Fitting a small helical binder to a phage baseplate protein

This site poses a mixed chemical problem: leucines, isoleucines and other oily side chains lie among charged ones, notably arginines. A binder has to cover the nonpolar surface while leaving charged groups either a partner or access to water. The target is a phage baseplate assembly protein domain-containing protein from Sphingomonas, possibly just one domain of it.

Target sequence: MIDRLFNLIAFGRVSLVDDSGDFQLVQMIRRATGTGGGSRITDRLRRISQFGFTSVPPVDADLVVINRNGDSAHGIAIASAHRASRPRGLKEGDTAIHDVRGRIIRLTADGIEVDGAGGPVTVTNASKVRCDCDIEATGDIVARVDGKAVSLSKLHDVFNQHIHPPVAAGAAWGSGPPKPQA

Starting binder, 74 residues: SDLSDFTKEEIEEKIEELEQELKEVVEELEQFLNENDGDPDDWDYEEIQQLLQFGQKILALLQAIDELEDYLNQ

In silico complex, binder last:
């Protein structure tokens, strides 16, 4: 049984990834199992993934490779997972996108969570961000951060400092609502 | 699970069961590859998705076998 597995399937650990080209190429350290003691290192394995998703597996990630009989030169990496960083405790039907640093996007029965693990969440090159719901923030919301910045807290303070015109002097200057200064 | 609840012989039997299941999945994969020859660069989306599904099944079985074998050798 195992000998046929060594002809088609190899299992090992990632030792290097070259993500610079049209194909992601992976180097694997192969487990020393079975007879014959084949090469412990297989280089330049093409790693395939689903369209729209890619990752660079970290060193020591598990790797499954299919080989055509006889030669590792045609090996294709078809599965990978990193035991130390994979999300744990997910339930049936849950989905997650994660990295090795604790950043995760998870979809569960409780909703959608984005955990930046202390880093930023940045949106660029979009025409707009549209929300058909309330937005709640524990901190401030700031517009134009790279120029003349305006915050909700600053706008609130400026609006509260406006001047109401006197009522009793016969002149009705400023008789309409005060104009916001922000 | 708690592997300490099982004898060495029970764990060895489970490994054999997993190896038999792995053989069956690999045989299905070989049949798939024979029906869809050529370079993976030329495969369509459905063929790539099927291949990746085989990969996930095989990875799970190999990880389970690896974990059991590591326990027996501690």
């Amino acid at each position: 049984m195992i000998d046929r597995l060594f002809n088609l399937i190899a299992f090992g650990r990632v030792s290097l990834v070259d993500d610079s080209g049209d194909f992601q190429l992976v180097q694997m350290i192969r487990r020393a199992t079975g007879t014959g003691g084949g090469s412990r290192i297989t280089d330049r394995l093409r790693r395939i993934s689903q369209f729209g998703f890619t990752s660079v597996p970290p060193v020591d990630a598990d790797l499954v490779v299919i080989n055509r009989n006889g030669d590792s030169a045609h090996g294709i990496a078809i599965a990978s997972a990193h035991r130390a960083s994979r999300p744990r405790g997910l339930k049936e039907g849950d989905t997650a996108i994660h990295d090795v640093r604790g950043r995760i996007i998870r979809l569960t029965a409780d909703g959608i969570e984005v955990d930046g693990a202390g880093g930023p969440v940045t949106v660029t090159n979009a025409s707009k961000v549209r929300c058909d719901c309330d937005i709640e923030a524990t901190g401030d919301i700031v517009a134009r951060v790279d120029g003349k910045a305006v915050s909700l807290s600053k706008l609130h303070d400026v609006f509260n400092q406006h001047i109401h015109p006197p009522v009793a002097a016969g002149a009705a200057w400023g008789s309409g609502p005060p104009k916001p200064q922000a | 699970s708690d592997l300490s609840d099982f004898t060495k012989e029970e764990i060895e039997e489970k490994i054999e069961e997993l190896e038999q299941e792995l053989k069956e999945v690999v045989e299905e994969l070989e049949q798939f590859l024979n029906e869809n020859d050529g370079d993976p660069d030329d495969w369509d989306y459905e063929e790539i998705q099927q291949l990746l599904q085989f990969g996930q099944k095989i990875l799970a079985l190999l990880q389970a076998i690896d974990e059991l074998e590591d326990y027996l050798n501690q």

All structures and binding effects here are computed, best read as reasonable guesses, and none has been measured.

The binder meets the target with two helices and the loop between them. Each new design is made from the best so far, called the working design, and compared with it.

Q: How do L22W, E30F and L62K together rate for predicted binding?

A: Very harmful, most likely. Binder L22 and E30, in the first helix, rest on target L5 and L8, while L62 in the second helix lies against target F11. With the changes, the model cannot place the binder reliably. Bulky rings may crowd the target, and lysine puts a charge beside a nonpolar ring, but these effects cannot be separated.

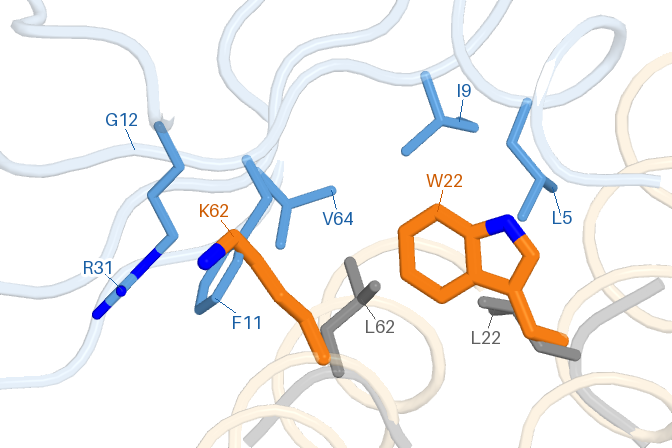
L22W and L62K near target L5, I9, F11 and V64, overlaid on the earlier pose, with old side chains gray, new ones orange and target residues blue. Throughout, dashed lines are the polar contacts of just the one model drawn; the description keeps to bonds found in a majority of the models.

Q: Is D66R predicted to strengthen binding?

A: No, predicted binding gets much weaker. Binder D66, in the second helix, touches target F11 and forms salt bridges with target R31 and R83. The arginine version has no dependable bound position. Reversing the charge probably turns attraction into repulsion.

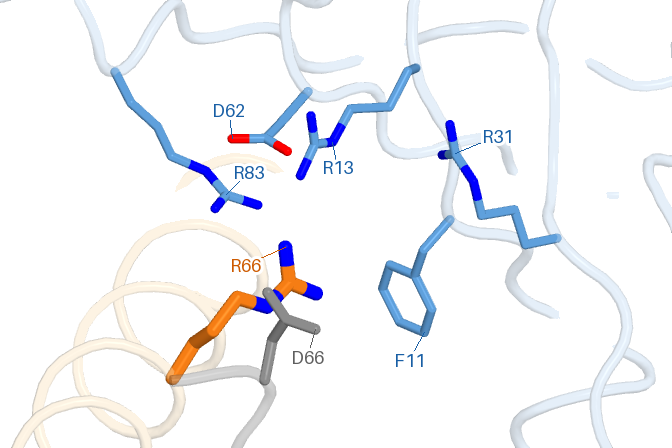
D66R with target F11, R13, R31 and R83.

Q: Is it true that L51M, L52A and D66A would leave predicted binding unaffected?

A: No, it would drop sharply. In the binder's second helix, L51 lies on target I48, I66 and I78, and L52 on target I48, S49, Q50 and I78. No trustworthy complex emerges after the changes. The alanines remove much of a leucine's surface and the charge at 66, and methionine alters the shape at 51; any of these could contribute.

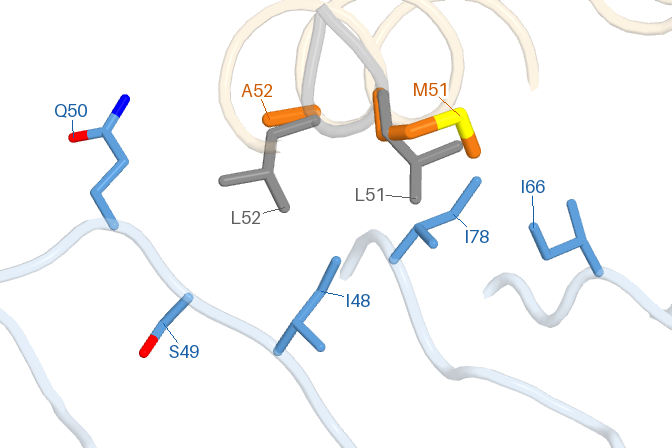
L51M and L52A overlaid on the earlier pose beside target I48, Q50, I66 and I78.

Q: How does Q63R rate for predicted binding?

A: Strongly harmful, most likely. Binder Q63, in the second helix, touches and hydrogen-bonds to target D62. Arginine might seem a natural partner for that acid, yet the binder's placement becomes uncertain. Target R83 is also close and may repel it.

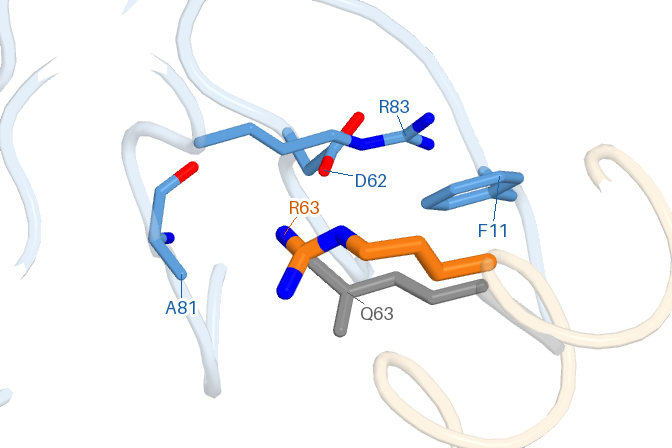
Q63R overlaid on the earlier pose near target F11, D62 and R83.

Q: Does E27Q strengthen predicted binding?

A: No, it stays about the same. Binder E27, in the first helix, has no consistent partner, whereas glutamine touches target L5. Binder D37 also gains a backbone hydrogen bond to target R68. These additions apparently count for little, and E27 stays.

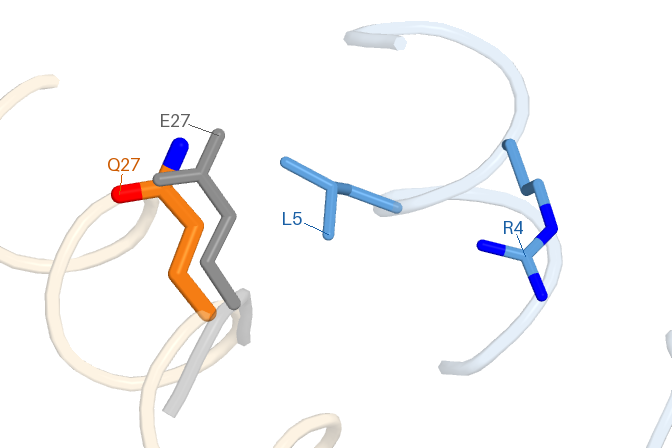
E27Q beside target R4 and L5.

Q: Would G55R leave predicted binding unaffected?

A: No, it would fall steeply. Binder G55, in the second helix, only grazes target I78 and A79, and with arginine the model finds no convincing fit. Glycine's lack of a side chain probably lets the helix lie close to the target strand, where a long, charged group would have little room.

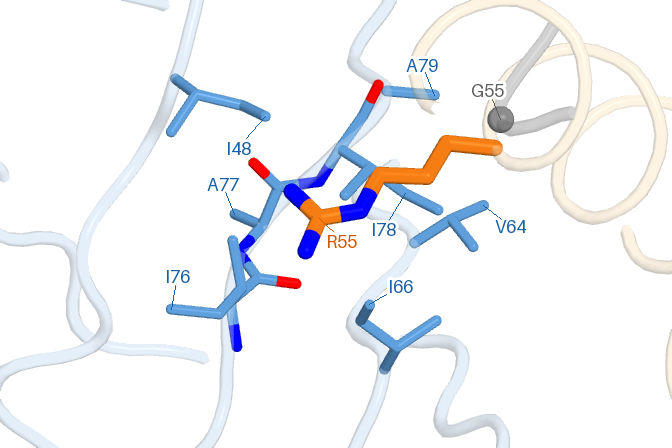
G55R overlaid on the earlier pose among target V64, I66, I78 and A79.

Q: What is the expected effect of Q63I on binding?

A: Beneficial, most likely. Isoleucine gives up glutamine's hydrogen bond to target D62 but lies against both D62 and target R83. Elsewhere, binder E30 gains a salt bridge with target R4, and binder L51 loses touch with target I48. A compact, uncharged side chain may suit the carbon portions of D62 and R83 without repelling either. Q63I enters the working design.

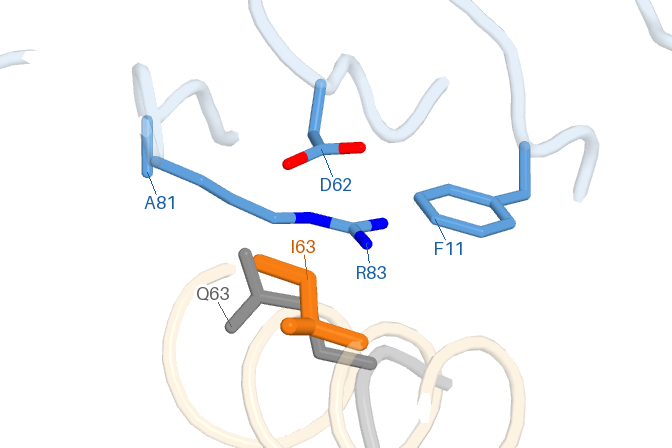
Q63I with target F11, D62 and R83.

Q: Is P40I expected to strengthen binding?

A: Yes, predicted binding strengthens. In the working design, the binder's loop residue P40 touches target R68 and I76; isoleucine keeps only I76. That alone does not explain the gain, though a better nonpolar fit or a less constrained loop might. P40I is carried forward.

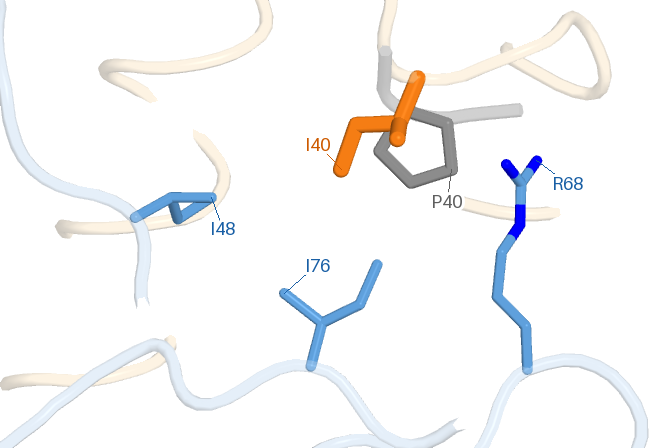
P40I near target I48, R68 and I76.

Q: Is it true that D41E, G55M and E67D would leave predicted binding unchanged?

A: No, it would drop a long way, with no reliable docking. Binder D41 makes a salt bridge from the loop to target R46, and binder E67 just brushes target R83. Both changes keep the charge but alter its reach. Methionine at 55 may crowd target I78 and A79, as suspected for arginine, but it is not tested alone.

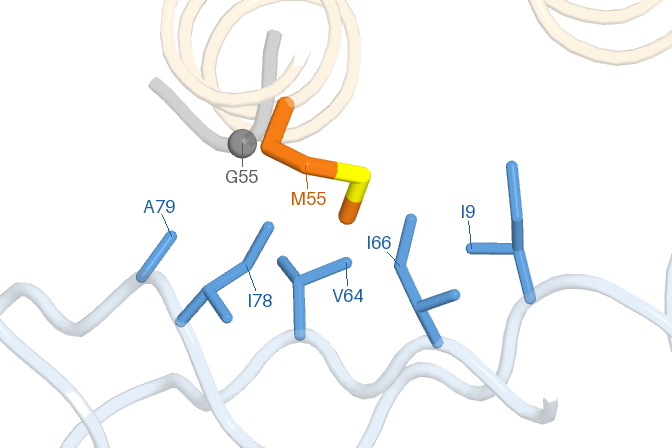
G55M with target V64, I66, I78 and A79.

Q: How do D37Q, G38D and I63E rate for predicted binding?

A: Very harmful, most likely. In the binder's loop, D37 skims target R68 and G38 makes a backbone hydrogen bond to it, while binder I63 rests on target D62 and R83. None of the replacements holds a lasting contact, and binder V26 loses target I9. Glutamate may be repelled by D62, although the loop changes could also be responsible.

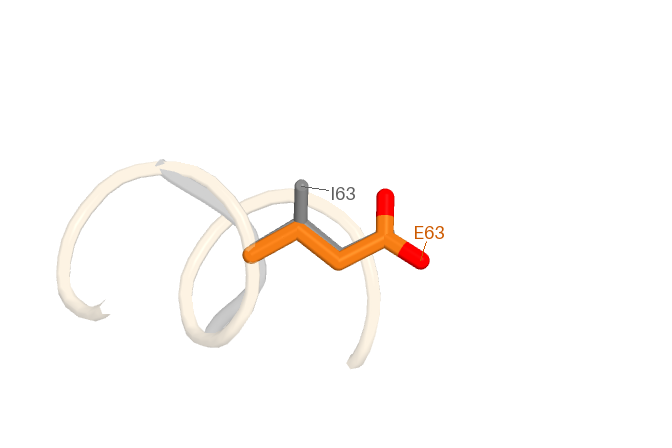
I63E with the old binder overlaid on the new pose and no target residue near enough to draw.

Q: Does L52V strengthen predicted binding?

A: No, it gets much weaker. Binder L52 spans target I48, S49, Q50 and I78, while valine reaches only S49. New contacts from binder L29 to target I66 and binder I63 to target F11 do not compensate. Valine is also nonpolar, so leucine's length and shape appear to be what matter.

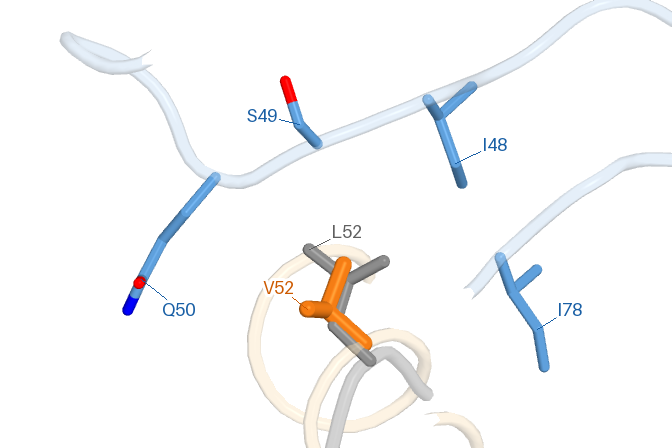
L52V beside target I48, S49, Q50 and I78.

Q: Would G38E leave predicted binding unaffected?

A: Yes, essentially unaffected. Glutamate keeps the binder loop's backbone hydrogen bond to target R68, which needs no particular side chain. This suggests that an acid at 38 is not enough to explain the loss in the design containing G38D, though aspartate could behave differently. G38 stays.

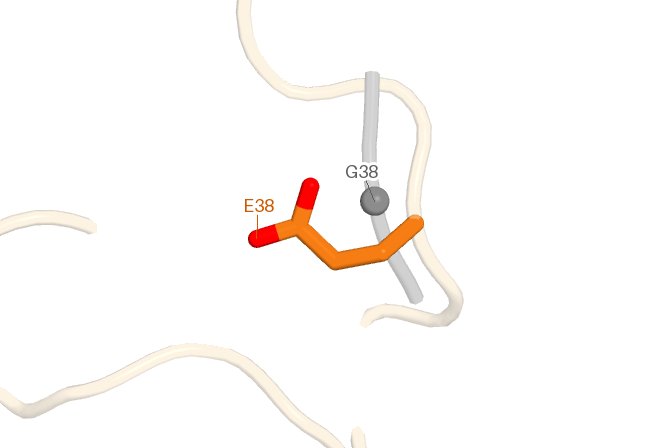
G38E, with no target residue close enough to be shown.

Q: What is the expected effect of V26I, L29F and I63A on binding?

A: Severely harmful, most likely. In the binder's first helix, V26 sits on target L5 and I9, and L29 on target L8. The altered binder has no credible position on the target. Enlarging both may overfill a snug fit, while alanine at 63 offers less surface to target D62 and R83. The blame cannot be divided.

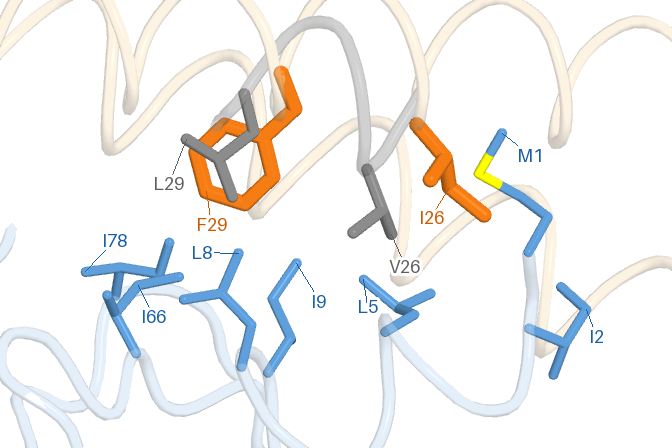
V26I and L29F among target L5, L8, I9 and I66.

Q: Is E30Q predicted to strengthen binding?

A: No, predicted binding stays about the same. Binder E30 now only grazes target L8, and glutamine settles against it. A neutral amide is a plausible neighbor for leucine, but the closer contact brings no clear gain, so the working design keeps E30.

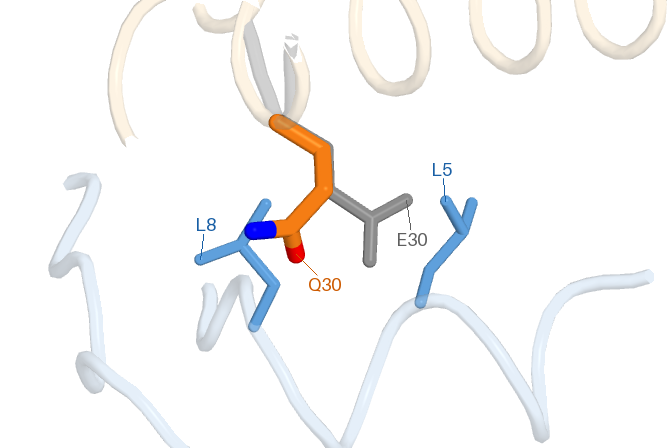
E30Q beside target L5 and L8.

Q: Is it true that F6Y would leave predicted binding as it is?

A: Yes, essentially. Neither ring makes a regular target contact from this loop near the binder's start, so the added hydroxyl presumably has little to do. Binder K23 loses its contact with target M1 at no evident cost. F6 stays.

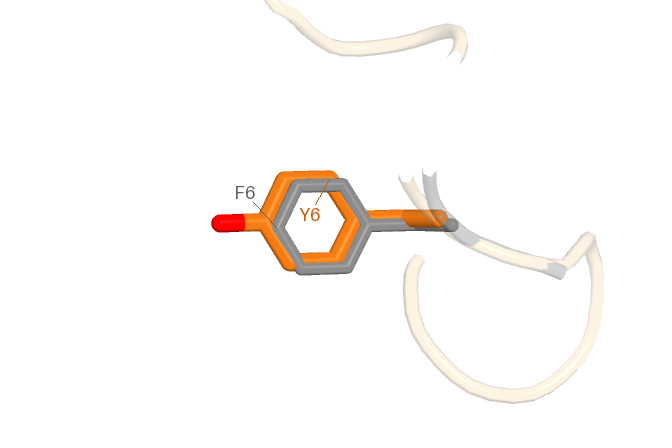
F6Y, with no target residue within drawing range.

Q: How does K23E rate for predicted binding?

A: Neutral, most likely. Binder K23, in the first helix, lies along target M1 and L5. Glutamate keeps these contacts and adds a salt bridge with target R4, while binder I48 loses contact with target I48. The bridge may gain little over contact with water, or the loss may offset it. The change is not kept here.

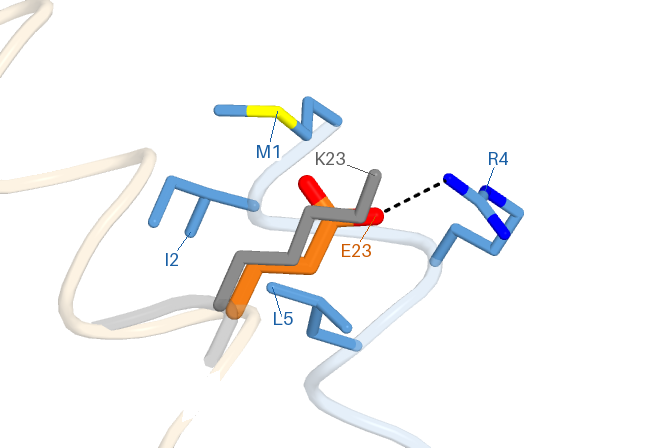
K23E with target M1, R4 and L5.

Q: Do K23E, E30Q and Q56D together strengthen predicted binding?

A: Yes, they strengthen it. Binder E23 pairs with target R4 but gives up lysine's contacts with M1 and L5, and binder Q30 rests on target L8. In the second helix, D56 only brushes target A79, as glutamine does, and binder Q49 no longer presses against target Q50. The contacts offer no clear explanation. K23E and E30Q are each neutral alone, so the gain may come from Q56D or from the combination. All three join the working design.

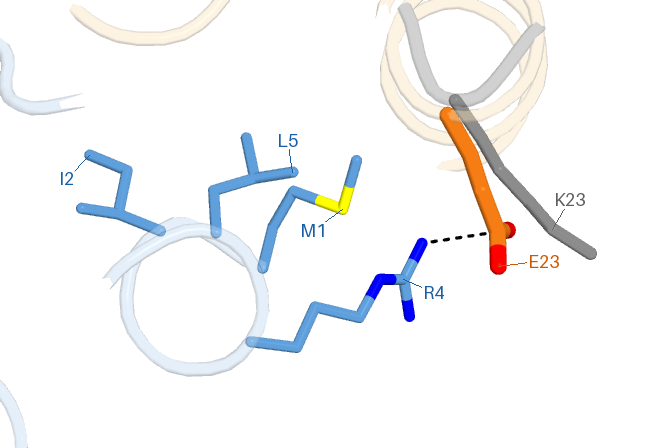
K23E in the combined design, near target M1, R4 and L5.

Q: Would E19K, L51V and L59K leave predicted binding unaffected?

A: No, it would drop heavily. Binder E19 touches target M1, L51 covers target I66 and I78, and L59 spreads across target D62, V64, A79, S80 and A81. The model finds no dependable arrangement after the changes. Valine may fall short at 51, and lysine at 59 would bring a charge onto largely uncharged surface, but no change is isolated.

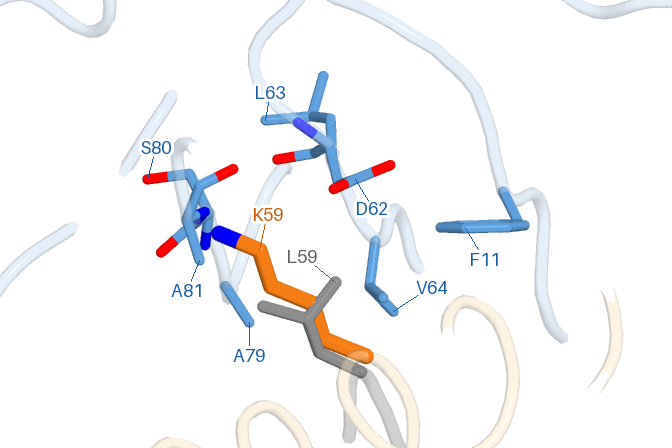
L59K overlaid on the earlier pose near target D62, V64, A79, S80 and A81.

The best design overall carries K23E, E30Q, P40I, Q56D and Q63I. Its interface is modelled with confidence, and its predicted binding is far better than that of the start.

Final binder: SDLSDFTKEEIEEKIEELEQELEEVVEELQQFLNENDGDIDDWDYEEIQQLLQFGDKILALLIAIDELEDYLNQ

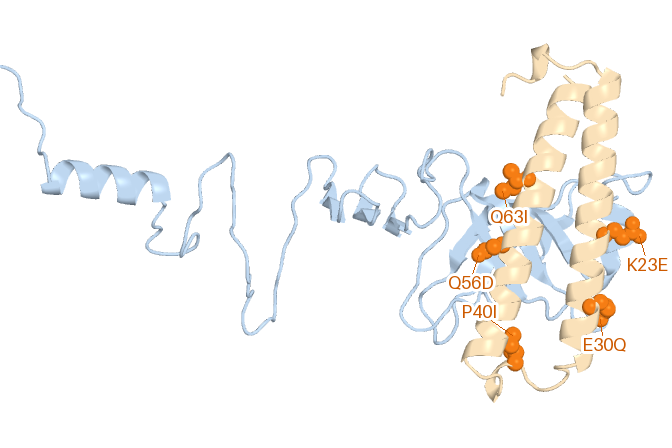
The whole final complex, with the target pale blue, the binder pale orange and side chains that differ from the start as orange spheres.

For this target, the predictions favor a closely fitted nonpolar center. Binder L22, V26 and L29 cover target L5, L8 and I9, while binder L51, L52, I58, L59 and L62 cover the stretch from target I48 and I78 to V64 and F11. The evidence is most direct for leucine at 52 and glycine at 55; the other central positions are changed only in groups or not at all. Isoleucine is favored at binder 40, against target I76, and at 63, against target D62 and R83.

Around that center, the predictions favor acids facing the target's arginines. Binder D66 has the clearest support, and in the final model it pairs with target R13, R31 and R83. Binder D41, D70 and E23 pair with target R46, R31 and R4, respectively, though E23 helps only as part of a set with Q30 and D56. Binder positions 6, 27, 30 and 38 tolerate the single changes tried. The predictions argue against arginine at 55, 63 or 66 and against shortening L52, and, less directly, against adding bulk or lysine to the nonpolar face.